Scientist: The target is galectin from Electrophorus: MNGVVVQNMSFKAGQTLTVKGVPSIDSTNFAINVGNSSEDLALHINPRFDAHGDQQAVVCNSFQGGNWCQEHREGGFPFKQGEDFKIQITFNSEEFRIILPDGSEIHFPNRTGGKKYKYMHFEGEARIYSIEIK

The starting nanobody, numbered sequentially along its chain, is: QVQLQESGGGLVQAGGSLRLSCAASGSGFSTYDMGWYRQAPGKLRELVAAILSDGRIRYADSVKGRFTISRDNAKNTVYLQMNSLKAEDTAVYYCNALRERGGRFSNYWGQGTQVTVSS

Computed backbone of the complex, before any changes:
Amino acid sequence: MNGVVVQNMSFKAGQTLTVKGVPSIDSTNFAINVGNSSEDLALHINPRFDAHGDQQAVVCNSFQGGNWCQEHREGGFPFKQGEDFKIQITFNSEEFRIILPDGSEIHFPNRTGGKKYKYMHFEGEARIYSIEIK
Amino acid sequence: QVQLQESGGGLVQAGGSLRLSCAASGSGFSTYDMGWYRQAPGKLRELVAAILSDGRIRYADSVKGRFTISRDNAKNTVYLQMNSLKAEDTAVYYCNALRERGGRFSNYWGQGTQVTVSS
């Protein structure tokens, strides 16, 4: 098993999920996943240093019915291999608001409209050392 | 599981050509995004070229117009044709297979093949 899975910890609309980690010095990408299961993700946040042919791009998506949906690509890339990051995520029934390390924001649709998600999964080449919901 | 084996590296004069091959074993080759990466002494590993499962191709700026990536799904093999080689292309070249299925990564690396370009 690669990555950290959190189950049965509720992340509810209006709460803030704060994730802190450090990408490895040669990281290609990592991901933060929020949803109901590994096959049902409302939010996939994927900073790509060098992965899937992308360079320095944050790619967001959802995963429904065994398929990725429409990719969402915004803004800059405020990540550096070997340097700590903090990402904050909140949502309502219409959208997720994702605050990146430089304070910039990504707005990603809450396509399922869920008000509570109980599955979180962290994957890829970053060490996650803090996960907090308030 | 996927295992990857690179071949075709070696010593070549600047301006010359090499063709790298990466043979994959295991199931589901056509579903993976395939890539070539390289790591020179004292540098971080970097993307050279990628060919995605849907056929899209990407190149690093430093190799555009000189290198060509291709794949043969029937032979479970990805290729990198390297033309007009320069001393700065000297590196260990690694094959990578990456697939994301939901919240799970399947990410495999080969052992690497040395490419040395003499000037």
């Amino acid at each position: 098993m690669n990555g950290v899975v959190v189950q049965n910890m509720s992340f509810k609309a209006g709460q803030t999920l704060t994730v802190k980690g450090v990408p490895s010095i040669d990281s290609t990408n990592f991901a933060i996943n929020v949803g109901n299961s590994s096959e049902d993700l409302a939010l996939h946040i994927n900073p790509r240093f060098d992965a899937h042919g992308d360079q320095q791009a944050v790619v967001c998506n959802s995963f429904q019915g065994g398929n990725w949906c429409q990719e969402h690509r915004e803004g800059g890339f405020p990540f550096k291999q070997g340097e700590d990051f903090k990402i904050q995520i909140t949502f309502n029934s219409e959208e997720f608001r994702i605050i990146l390390p430089d304070g910039s924001e990504i707005h990603f649709p809450n396509r399922t409209g869920g008000k509570k998600y109980k599955y979180m999964h962290f994957e890829g080449e970053a060490r996650i050392y803090s996960i907090e919901i308030k | 599981q996927v295992q990857l084996q690179e071949s075709g590296g070696g010593l070549v004069q600047a301006g010359g050509s090499l063709r790298l091959s990466c043979a994959a074993s295991g199931s589901g080759f056509s579903t993976y995004d395939m890539g070539w990466y390289r790591q020179a002494p004292g540098k971080l590993r970097e993307l050279v070229a990628a060919i995605l499962s849907d056929g899209r191709i990407r190149y690093a700026d430093s190799v555009k117009g000189r290198f060509t990536i291709s794949r043969d799904n029937a032979k479970n093999t990805v290729y990198l044709q390297m033309n007009s080689l320069k001393a700065e292309d000297t590196a260990v070249y690694y094959c990578n297979a990456l697939r994301e299925r939901g919240g799970r990564f399947s990410n495999y690396w080969g052992q690497g093949t040395q490419v040395t370009v003499s000037s």

Structures and binding outcomes here are computed predictions, with no experimental measurements behind them.

The first candidate is L98Y, in CDR3, where the leucine rests against the target's H52. What is the predicted effect on binding?

Colleague: Decline, and a large one. The variant has no reliable placement on the target. Tyrosine may be too bulky for the space beside H52.

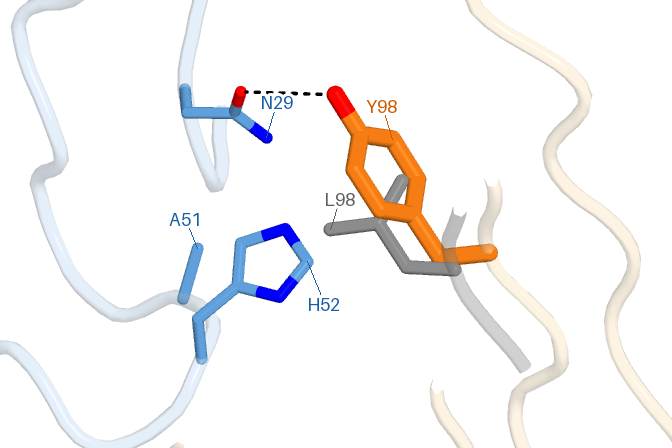
L98Y near target N29, A51 and H52, with the old side chain gray, the new one orange and target residues blue. Here and below, any dashes link polar atoms that lie close in one sampled model; the description keeps to bonds found in a majority of the models.

Scientist: In CDR2, R58 lies against the target's G53. Does R58N favour binding or disfavour it?

Colleague: Neither, the prediction suggests, so the starting design remains the running best. Asparagine still touches G53, a contact that apparently needs neither arginine's length nor its charge.

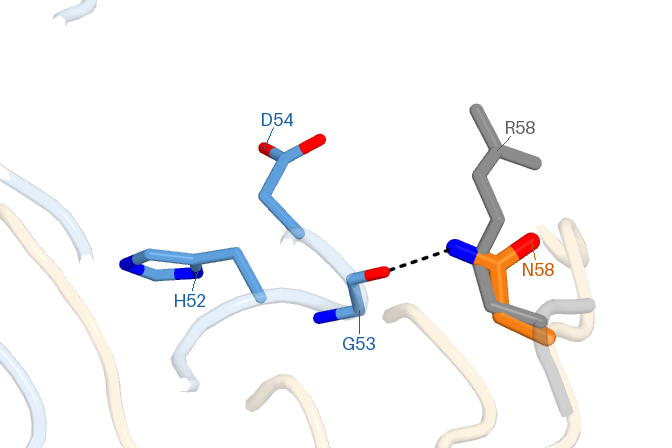
R58N beside target H52, G53 and D54.

Scientist: E100 in CDR3 hydrogen-bonds to target H44 and H52, presses against H52, and bonds to W68 through its backbone. Give me a call on E100L: keep, cut, or indifferent?

Colleague: Cut; predicted binding worsens. The docking becomes uncertain. Leucine's side chain cannot accept hydrogen bonds, which probably leaves the histidines without a partner.

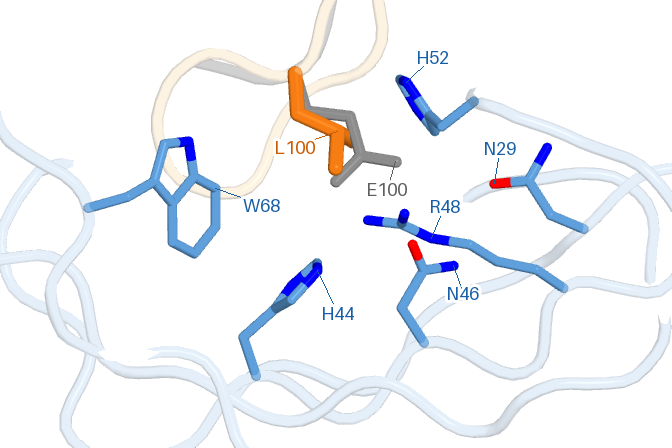
E100L among target residues including H44, H52 and W68.

Scientist: E100G removes that histidine-binding side chain altogether. A verdict on the modelled consequence?

Colleague: Decline, a steep one. No dependable binding arrangement emerges. Glycine loses the carboxylate and may also make the loop too flexible.

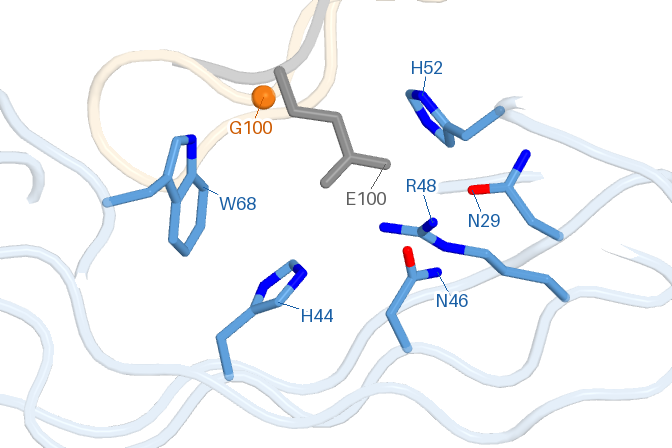
E100G with target H44, N46, H52 and W68.

Scientist: F105 in CDR3 lies across target N29, F30, A31, E123 and G124, with a backbone hydrogen bond to E123. Does F105L help or hurt?

Colleague: It hurts predicted binding, and the nanobody's position becomes doubtful. Leucine is hydrophobic too, but likely cannot cover this patch as a broad, flat ring does.

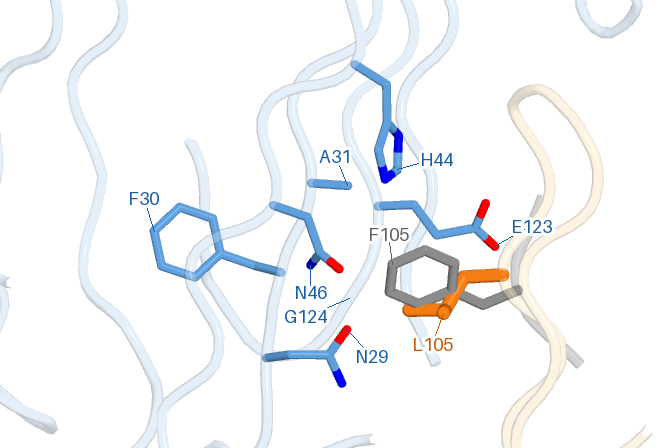
F105L against target N29, F30, A31, E123 and G124.

Scientist: D33 in CDR1 hydrogen-bonds to the target's H52. Keep D33S, cut it, or stay indifferent?

Colleague: Cut; computed binding worsens sharply, with no trustworthy pose. Serine can hydrogen-bond, but it is shorter and uncharged, so it may be a poor partner for that histidine.

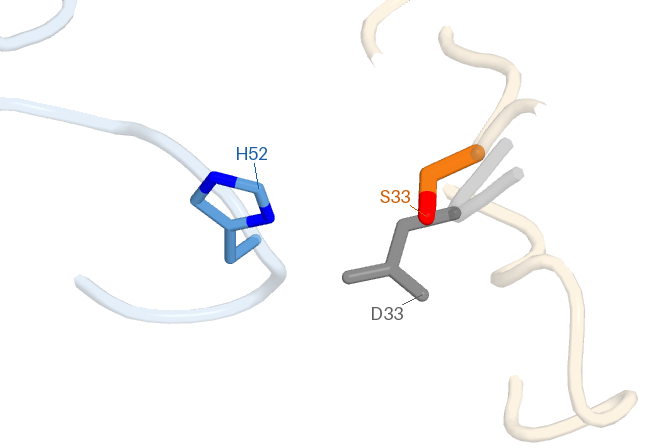
D33S next to target H52.

Scientist: E100D shortens the side chain that reaches target H44 and H52. How would you sum up the prediction?

Colleague: Improvement. This becomes the running best. D100 retains the hydrogen bond to H44 and the backbone bond to W68 but gives up H52, while the nanobody's R58 gains a hydrogen bond to the backbone of target G53. Perhaps the shorter acid serves H44 with less strain.

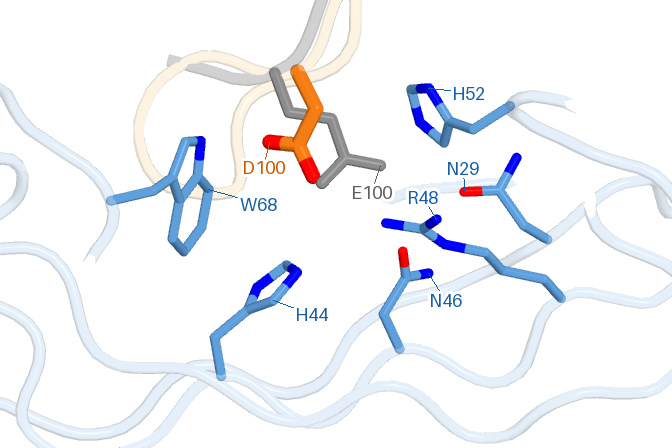
E100D near target H44, H52 and W68.

Scientist: On that background, the next candidate pairs D33G with F105L, at the residues touching target H52 and the patch around F30. Is binding favoured or disfavoured?

Colleague: Strongly disfavoured, as modelled, and the complex cannot be placed with confidence. Both mutations remove side chains that contact the target, and their shares of the loss cannot be separated.

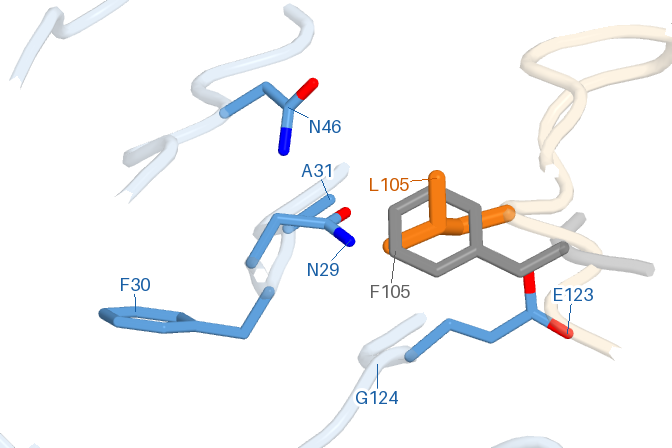
F105L, one mutation of the pair, by target N29, F30, A31 and E123.

Scientist: Now D100E with N107K. D100 bonds to target H44 and W68, while N107 in CDR3 only grazes T28 and E125. What's your call?

Colleague: Cut; expected binding worsens. Yet E100 regains H52 and adds a hydrogen bond to N29, while K107 hydrogen-bonds to T28 and N29 and forms a salt bridge with E125. Framework R45 loses its bond to the backbone of target D26. Undoing the helpful aspartate may be the cost, but neither mutation is isolated here.

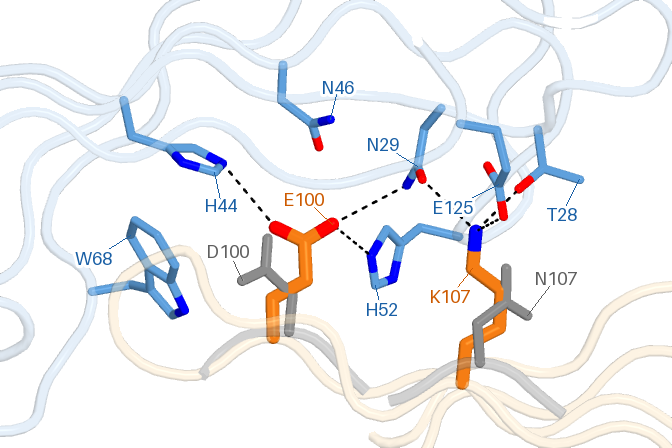
D100E and N107K with target T28, N29, H44, H52, W68 and E125.

Scientist: With D100 in place, R58 touches target G53, hydrogen-bonds to its backbone and forms a salt bridge with D54. A verdict on R58N in this setting?

Colleague: Improvement, by prediction, so it joins the running best. N58 keeps only the packing against G53, but the nanobody's D100 now nestles against target W68, and its R104 forms a salt bridge with E39. CDR3 may be settling better, though the contacts don't fully explain it. The same mutation was neutral earlier, so background seems to matter.

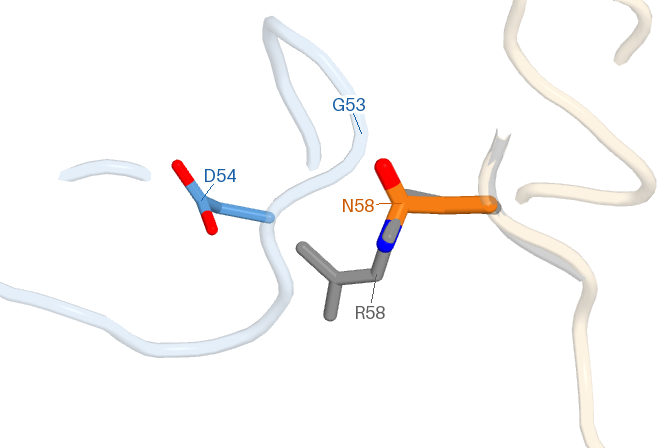
R58N beside target G53 and D54.

Scientist: G103 in CDR3 makes a backbone hydrogen bond to the target's N33. Does G103D favour binding?

Colleague: It heavily disfavours it in the prediction, leaving no credible pose. There may be no room for a side chain, or the loop may need a backbone shape that glycine adopts most easily.

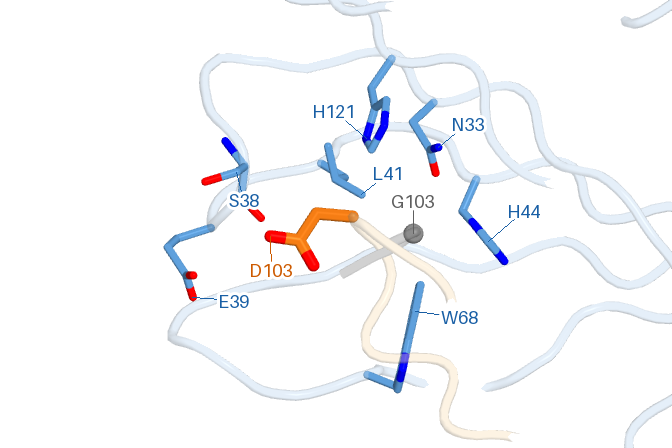
G103D laid onto the earlier design's pose, near target N33, S38, E39 and H121.

Scientist: D100 now hydrogen-bonds to target H44 and meets W68 through both packing and a backbone bond. Keep or cut D100L?

Colleague: Cut; modelled binding is far worse. L100 holds the backbone bond to W68 but loses H44. The nanobody's G103 gains a backbone bond to target S38, while its R104 slips off H121. Again, a carboxylate facing H44 looks important.

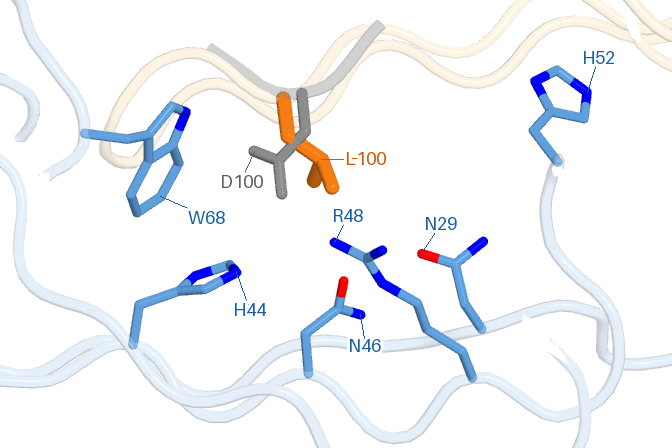
D100L among target H44, N46, H52 and W68.

Scientist: Next is R101Y with N107K, both in CDR3. R101 only brushes target E39, F63 and W68, and N107 is just as loosely against T28 and E125. Your verdict?

Colleague: Improvement in predicted binding, and both mutations enter the running best. Y101 hydrogen-bonds to E39 and packs against it and F63. K107 hydrogen-bonds to T28 and N29 and lies along E125, forming a salt bridge. A ring suits the phenylalanine and a positive charge suits the glutamate, though neither mutation can claim the gain alone.

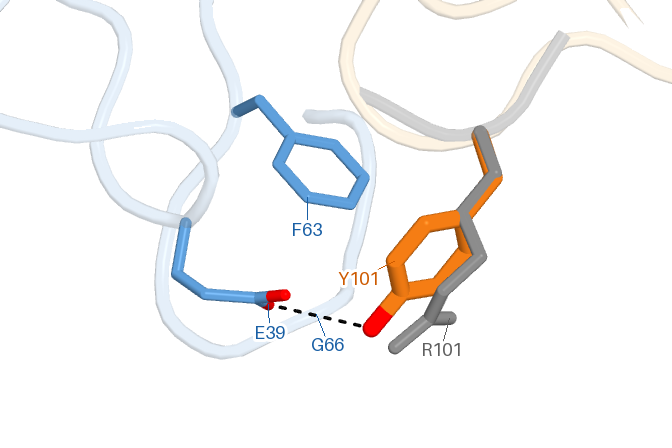
R101Y, one mutation of the pair, near target E39, F63 and G66.

Scientist: D33L replaces the aspartate bonded to target H52 with a hydrophobic residue of similar size. For binding or against?

Colleague: Strongly against, in the computed result, and the binding mode is unresolved. Together with serine and the glycine pair, this suggests H52 needs the carboxylate itself.

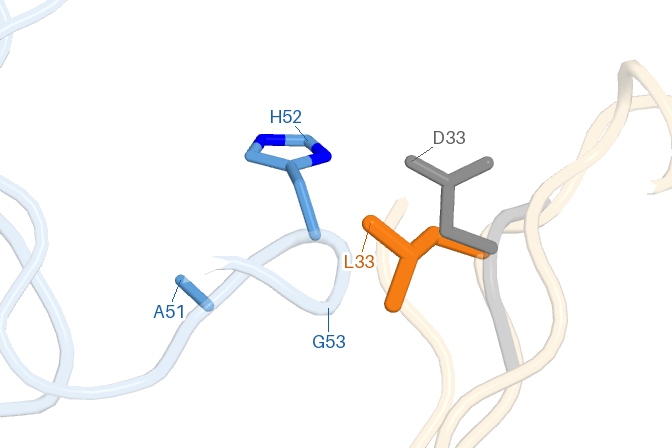
D33L laid onto the earlier design's pose, by target A51, H52 and G53.

Scientist: F105R puts a positive charge where the ring covers target N29, F30, A31, E123 and G124. Keep, cut, or indifferent?

Colleague: Cut; predicted binding weakens. R105 hydrogen-bonds to N29, touches E123 and forms a salt bridge with E125, but leaves F30, A31 and G124. The nanobody's D100 trades target H44 for H52, Y101 loses its bond to E39, and R104 leaves H121. New contacts with target A51 and S38 don't compensate. The ring probably positions the whole loop.

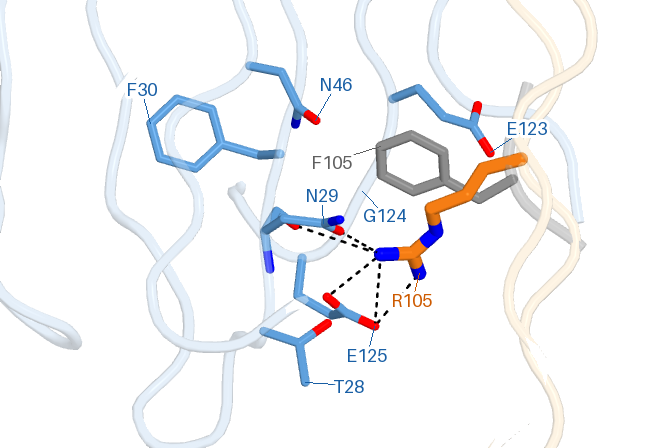
F105R near target N29, F30, E123, G124 and E125.

Scientist: L98I swaps the leucine against target H52 for its isomer. What is the expected consequence?

Colleague: Decline. I98 still touches H52, and the nanobody's N58 even gains a hydrogen bond to the backbone of target G53, so the contacts don't account for it. As with tyrosine, shape may be the issue, since isoleucine branches closer to the backbone.

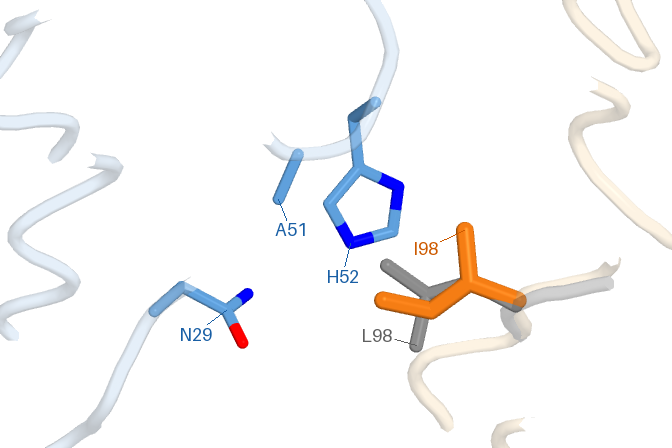
L98I with target N29, A51 and H52.

Scientist: Y101 bonds to target E39 and packs against F63, while G103's backbone bonds to N33. Does Y101L with G103V favour binding or disfavour it?

Colleague: It greatly disfavours predicted binding, and no convincing complex forms. Leucine lacks tyrosine's ring and hydroxyl, and valine may crowd the glycine's site, as aspartate might. Either or both could be responsible.

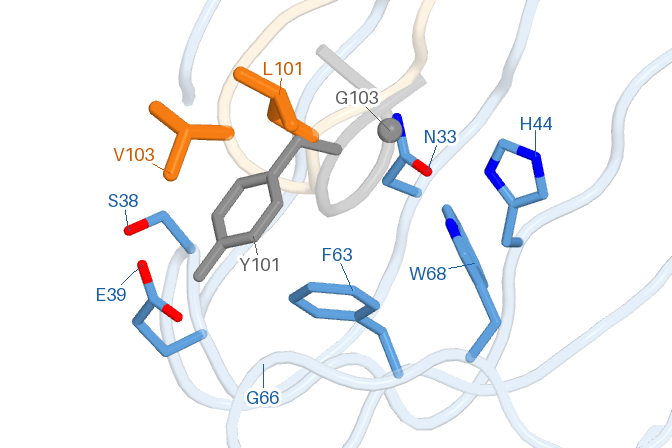
G103V and Y101L laid onto the earlier design's pose, near target N33, E39, F63 and W68.

Scientist: Which design is best overall?

Colleague: The one carrying R58N, E100D, R101Y and N107K. It is predicted to bind far better than the start, with a confidently modelled interface. Its sequence is: QVQLQESGGGLVQAGGSLRLSCAASGSGFSTYDMGWYRQAPGKLRELVAAILSDGRINYADSVKGRFTISRDNAKNTVYLQMNSLKAEDTAVYYCNALRDYGGRFSKYWGQGTQVTVSS

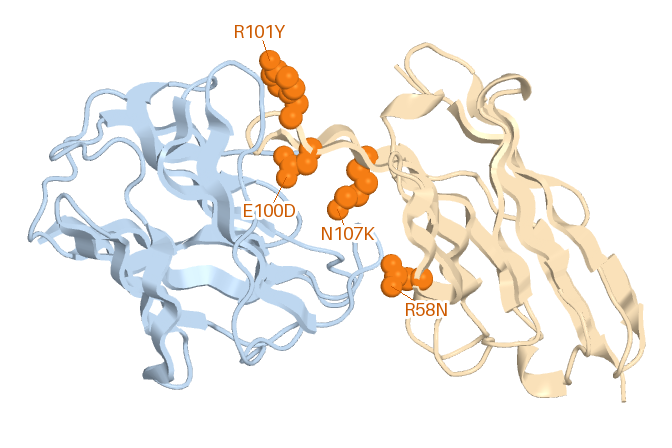
The whole final complex, with the target pale blue, the nanobody pale orange and side chains that differ from the start as orange spheres.

Scientist: So what does this target want from a binder?

Colleague: The predictions favour acids facing its histidines: nanobody D33 at target H52, and D100 at H44, where aspartate does better than glutamate. They favour leucine at 98 against H52, glycine at 103 by N33, and phenylalanine at 105 across the patch around F30. Y101 against target E39 and F63 and K107 at T28, N29 and E125 are favoured as a pair, and asparagine at 58 helps once D100 is present.

The nanobody's R104 also meets target E39 and H121, its L52 touches H52, and framework Y37, R45 and L47 contact D50, D26 and Q55 respectively, though none of these is varied.

The predictions argue against neutral residues at 33 or 100, any added side chain tried at 103, reshaping 98, and trading the ring at 105 for leucine or arginine, even when the trade brings a new salt bridge.